The target is a nuclear transport factor 2 family protein from Lactobacillaceae.

Target sequence: MSLEELENKQAISEVISKFSALELDVDKQSELFTPDTHIEIFMDGNKVLEANGRQEMKEKFGTLTAEKSYHMNGQQVITLESAEKAIDLHYCKATLIAKDKEGNTTITTNYIRYTDTLVKQEGKWLISNRHQEFVITDTRPFNA

Starting nanobody, numbered sequentially along the chain: EVQLVESGGGLVQAGGSLRLSCVASGISFDDNPLAWYRQPPGNERDWVATIFGDSTYYADSVKGRFTVSRDNAKNTLYLQMNSLEPEDTATYYCWDLHNRIWGQGTLVTVSS

All structures here are computed, and each reported effect rests on a model's assessment of the interface rather than on a measurement.

## Mutant 1

Problem: Would S28T+Y57F+R100K be predicted to disrupt binding?

Solution: Yes, severely. In the starting design, CDR2's Tyr57 lies against target Leu49 and Lys60 and hydrogen-bonds to the Lys60 backbone. CDR3's Arg100 forms a salt bridge with target Asp44, while CDR1's Ser28 has no steady partner. The mutant cannot be placed reliably, so these conservative swaps cannot be judged individually.

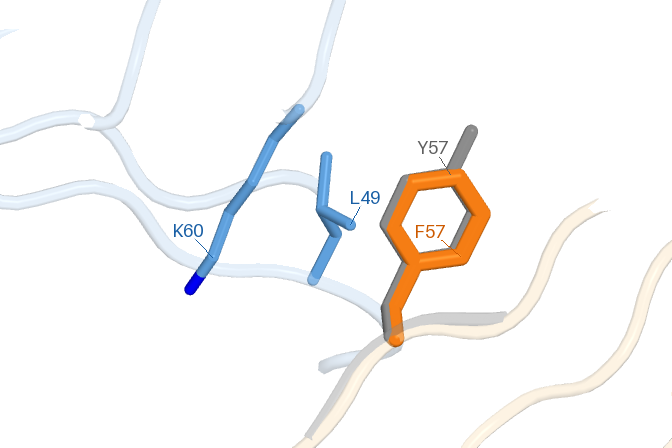
Y57F overlaid on the starting pose near Leu49 and Lys60, with the old side chain gray, the new one orange and target residues blue. Dashes in these pictures mark polar contacts in a single prediction; some don't hold up in repeat predictions, and the text doesn't count them.

## Mutant 2

Problem: How would T50Y+D54W change modelled engagement with the target?

Solution: It weakens engagement sharply, leaving the pose uncertain. In CDR2, Thr50 hydrogen-bonds to the backbone of target Val48, and Asp54 makes no lasting contact. A tyrosine may be too bulky so close to the target's strand, though the tryptophan could also be responsible.

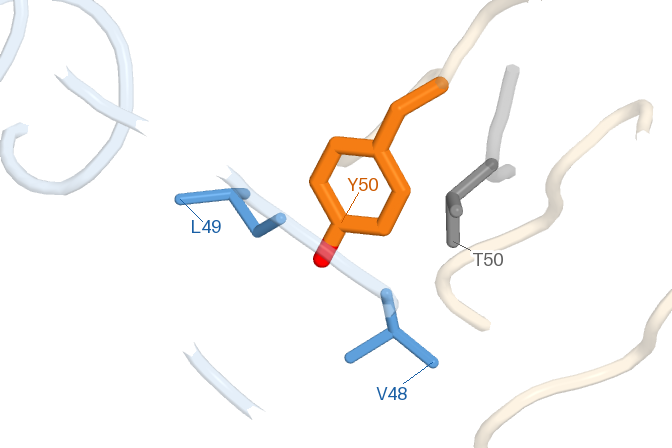
T50Y beside target Val48 and Leu49.

## Mutant 3

Problem: Would S55H+R100M hurt the binder's predicted grip?

Solution: Yes, it would weaken it greatly, and no dependable pose emerges. CDR2's Ser55 hydrogen-bonds to target Thr63, a link that the larger histidine may not reproduce. Methionine, being uncharged, cannot replace Arg100's salt bridge to target Asp44.

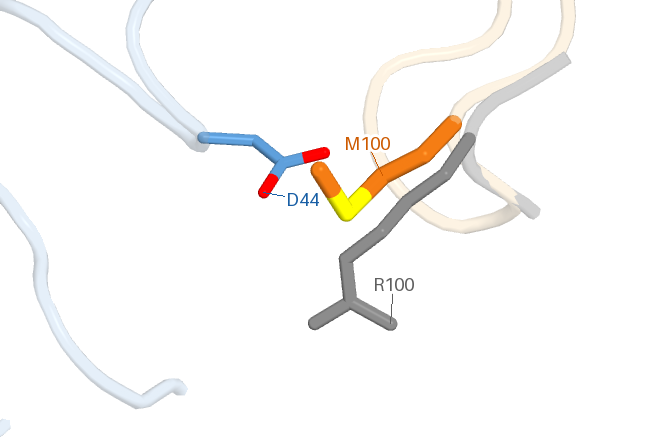
R100M overlaid on the starting pose near target Asp44.

## Mutant 4

Problem: Does computed binding rise after D54N+R100L?

Solution: No, it falls steeply, and the binder's placement is unresolved. Both mutations remove a charge, but of the two original residues only Arg100 has a steady partner, target Asp44. Losing that pairing is a plausible but unisolated cause.

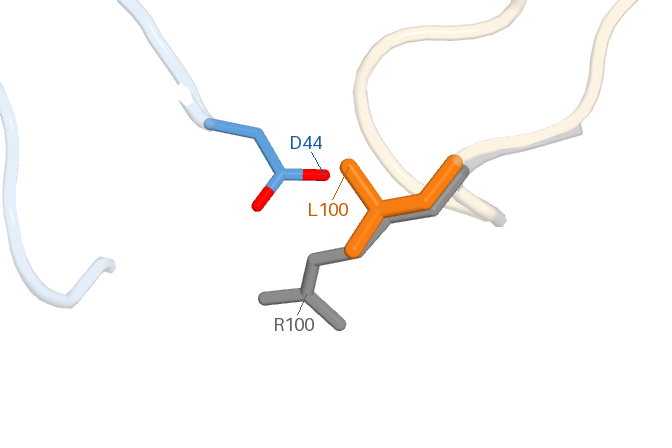
R100L overlaid on the starting pose near target Asp44.

## Mutant 5

Problem: Is this binder improved by D54L+Y58M?

Solution: It appears not; predicted binding worsens, with no trustworthy pose. Binder Asp54 has no stable contact, and neighboring CDR2 residue Tyr58 only grazes target Lys60. These contacts do not explain the decline.

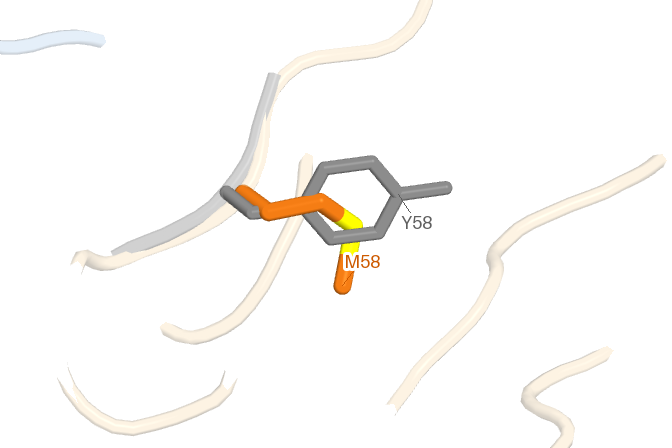
Y58M overlaid on the starting pose, with no target residue close enough to draw.

## Mutant 6

Problem: Would Y57G+L97Y disrupt binding in the model?

Solution: Yes, binding suffers and the pose becomes uncertain. Glycine removes the ring that covers target Leu49 and Lys60. CDR3's Leu97 rests on target Met43 and Val48, where tyrosine may crowd the fit.

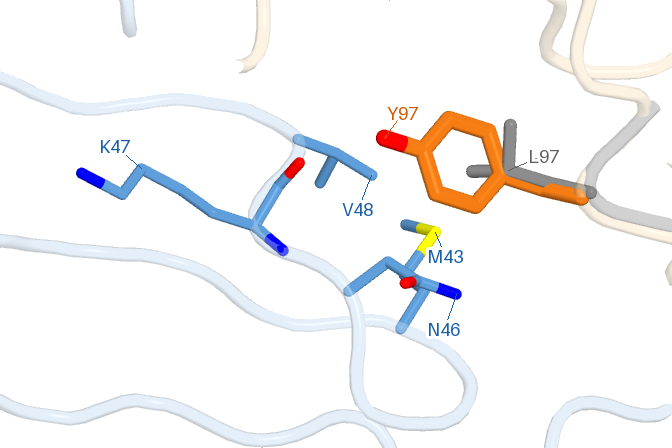
L97Y overlaid on the starting pose near target Met43, Asn46, Lys47 and Val48.

## Mutant 7

Problem: How would T50V+S55Y change predicted engagement?

Solution: It weakens engagement drastically, and the model settles on no pose. Binder Thr50 and Ser55 hydrogen-bond to the target's Val48 backbone and Thr63, respectively. Valine lacks threonine's hydroxyl, and tyrosine holds its own much farther out than serine does, so both links may be at risk.

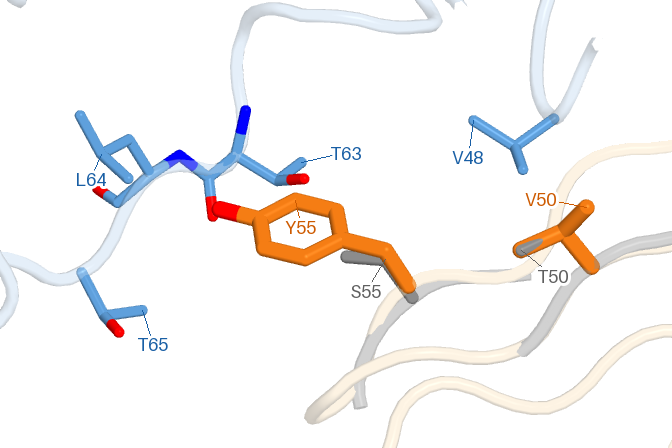
S55Y and T50V overlaid on the starting pose near target Val48, Thr63, Leu64 and Thr65.

## Mutant 8

Problem: Would D31S+Y57Q+R100T hurt the modelled grip?

Solution: Yes, badly, with no credible placement. The mutant gives up the charges behind two salt bridges, from CDR1's Asp31 to target Lys101 and from Arg100 to target Asp44. It also trades the ring over target Leu49 for a polar amide. Any of these could contribute.

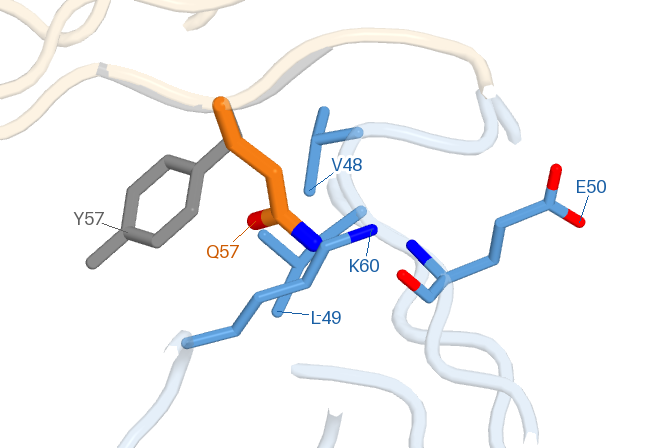
Y57Q overlaid on the starting pose near target Val48, Leu49, Glu50 and Lys60.

## Mutant 9

Problem: Does predicted binding rise after D54W+L97Y+R100P?

Solution: No, it falls heavily, and the pose is again undetermined. Bulk arrives at binder position 54, which had no steady contact, and at 97, which faces target Met43 and Val48. Proline removes the charge paired with target Asp44 and may also distort CDR3.

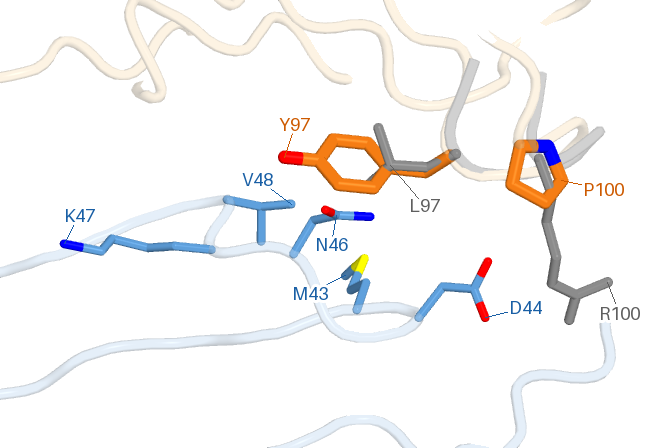
L97Y and R100P overlaid on the starting pose near target Met43, Asp44 and Val48.

## Mutant 10

Problem: Is this binder improved by F52W+L97A?

Solution: It appears so, by a large predicted margin, and this mutant becomes the current lead. CDR2's Phe52 had no steady contact, whereas Trp52 reaches target Met43 and Phe134. Ala97 keeps Leu97's contact with Met43 but lets go of Val48. Binder Pro33 now also meets Met43, and Thr50 nestles against Val48.

The larger ring probably covers the hydrophobic strand surface better, while alanine may let the binder settle closer. Their separate contributions are unknown.

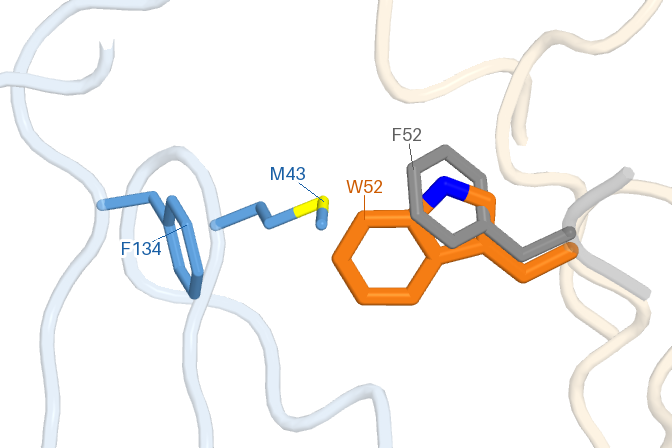
F52W against target Met43 and Phe134.

## Mutant 11

Problem: Would D30N+P33T disrupt the current lead's predicted binding?

Solution: No, binding looks undisturbed, and the lead stays. In CDR1, Asn30 loses Asp30's glancing contact with target Lys101, and Thr33 touches target Met43 just as proline did. Binder Trp52 adds contacts with target Ile41, Val48 and Leu49, without a net benefit.

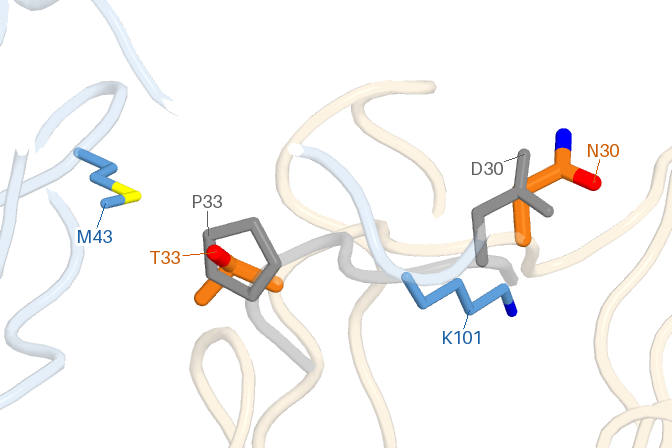
P33T and D30N near target Met43 and Lys101.

## Mutant 12

Problem: How would S55N+Y57W+R100I change computed engagement?

Solution: It weakens engagement greatly. Binder Asn55 keeps the hydrogen bond to target Thr63, and Trp57 retains tyrosine's contacts while adding target Leu64. Ile100 still touches target Asp44 but cannot form the salt bridge, although a new one joins binder Asp54 to target Lys101. The lost charge or an oversized ring may matter, but the contacts do not clearly account for such a drop.

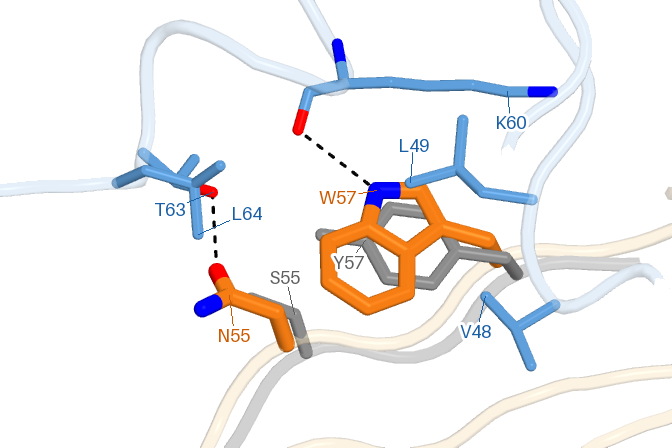
Y57W and S55N near target Leu49, Lys60, Thr63 and Leu64.

## Mutant 13

Problem: Would W52F+Y57L hurt the predicted grip?

Solution: Yes, severely, and the pose is no longer reliable. The mutant undoes the tryptophan that reaches target Met43 and Phe134 and removes the ring over target Leu49 and Lys60. Ala97 remains, but does not hold the interface through both losses.

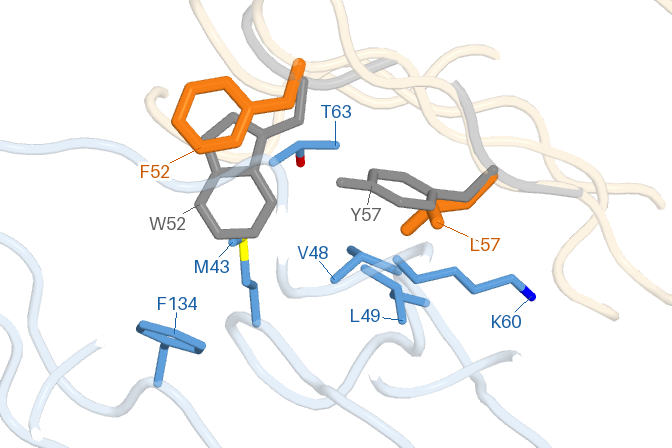
Y57L and W52F overlaid on the current lead's pose near target Met43, Leu49, Lys60 and Phe134.

## Mutant 14

Problem: Does modelled binding rise after P33V+S55N+Y57F?

Solution: Yes, it rises, and all three mutations join F52W+L97A in the current lead. Binder Val33 keeps the contact with target Met43. Asn55 lies against target Thr63 and hydrogen-bonds to its backbone. Phe57 gives up the hydrogen bond to target Lys60 but covers Leu49, Lys60 and now Leu64, while Trp52 also gains Leu49 and Leu64.

A more continuous hydrophobic patch may outweigh the lost bond. Y57F and S55N each appeared earlier in much poorer mutants, so their value seems to depend on the accompanying residues.

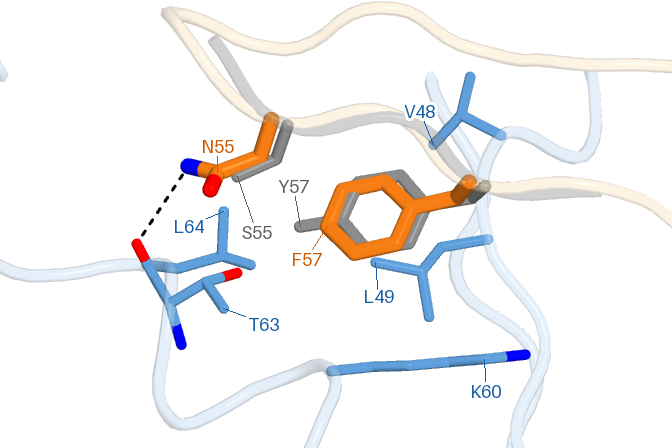
Y57F and S55N near target Leu49, Lys60, Thr63 and Leu64.

## Mutant 15

Problem: Is this binder improved by D30K+R100K?

Solution: It appears not; predicted binding stays about level, and neither mutation is kept. Binder Lys30 forms a salt bridge with target Glu102 where Asp30 had no steady partner, but the bridge from Asp31 to target Lys101 disappears, perhaps cancelling the gain. Lys100 touches target Asp44 like Arg100, which no longer forms a salt bridge in the current lead.

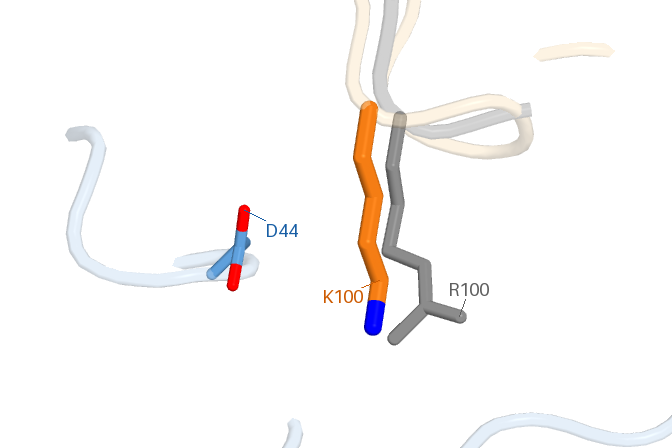
R100K beside target Asp44.

## Mutant 16

Problem: Would V33Y+Y58R be expected to disrupt binding?

Solution: Yes, strongly. Binder Tyr33 still meets target Met43, and Arg58 only brushes target Lys60, as tyrosine did. Asn55 gains a hydrogen bond to target Thr63, but Asp31 loses its salt bridge to target Lys101. Crowding at 33 or repulsion from Lys60 could contribute; that bridge alone seems insufficient, since mutant 15 also loses it.

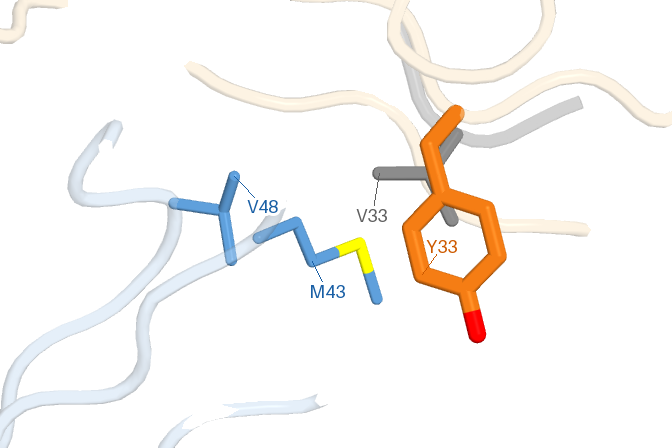
V33Y near target Met43 and Val48.

## What this target wants

The best design is mutant 14, carrying P33V+F52W+S55N+Y57F+L97A. It has a confidently modelled interface and far better predicted binding than the start.

Final sequence: EVQLVESGGGLVQAGGSLRLSCVASGISFDDNVLAWYRQPPGNERDWVATIWGDNTFYADSVKGRFTVSRDNAKNTLYLQMNSLEPEDTATYYCWDAHNRIWGQGTLVTVSS

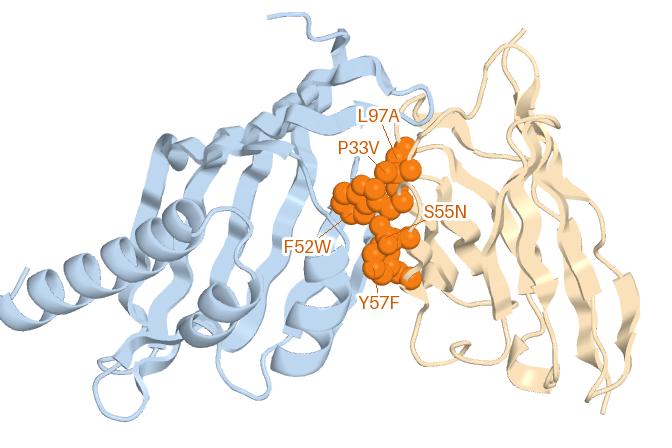
The final complex, with the target pale blue, the binder pale orange and the changed side chains as orange spheres.

The predictions favor hydrophobic coverage of the target's strands and adjoining helix. Binder Trp52 spans target Ile41, Met43, Leu49, Leu64 and Phe134, and Phe57 covers Leu49, Lys60 and Leu64. Compact side chains, Val33 and Ala97, suit the space beside target Met43.

Polar binder residues complete the fit: Thr50 bonds to the target's Val48 backbone, Asn55 to the Thr63 backbone, and Asp31 pairs with Lys101. Arginine or lysine seems suitable at 100, facing target Asp44. The binder's unchanged Tyr37, Trp47, Trp95 and Trp102 line the target's stretch from Met43 to Glu50, though no mutant tests them.

Because every mutant combines mutations, the warnings are tentative. The predictions disfavor tyrosine at binder positions 33, 50 and 97, bulky rings at 55, a nonaromatic residue at 57 and an uncharged one at 100.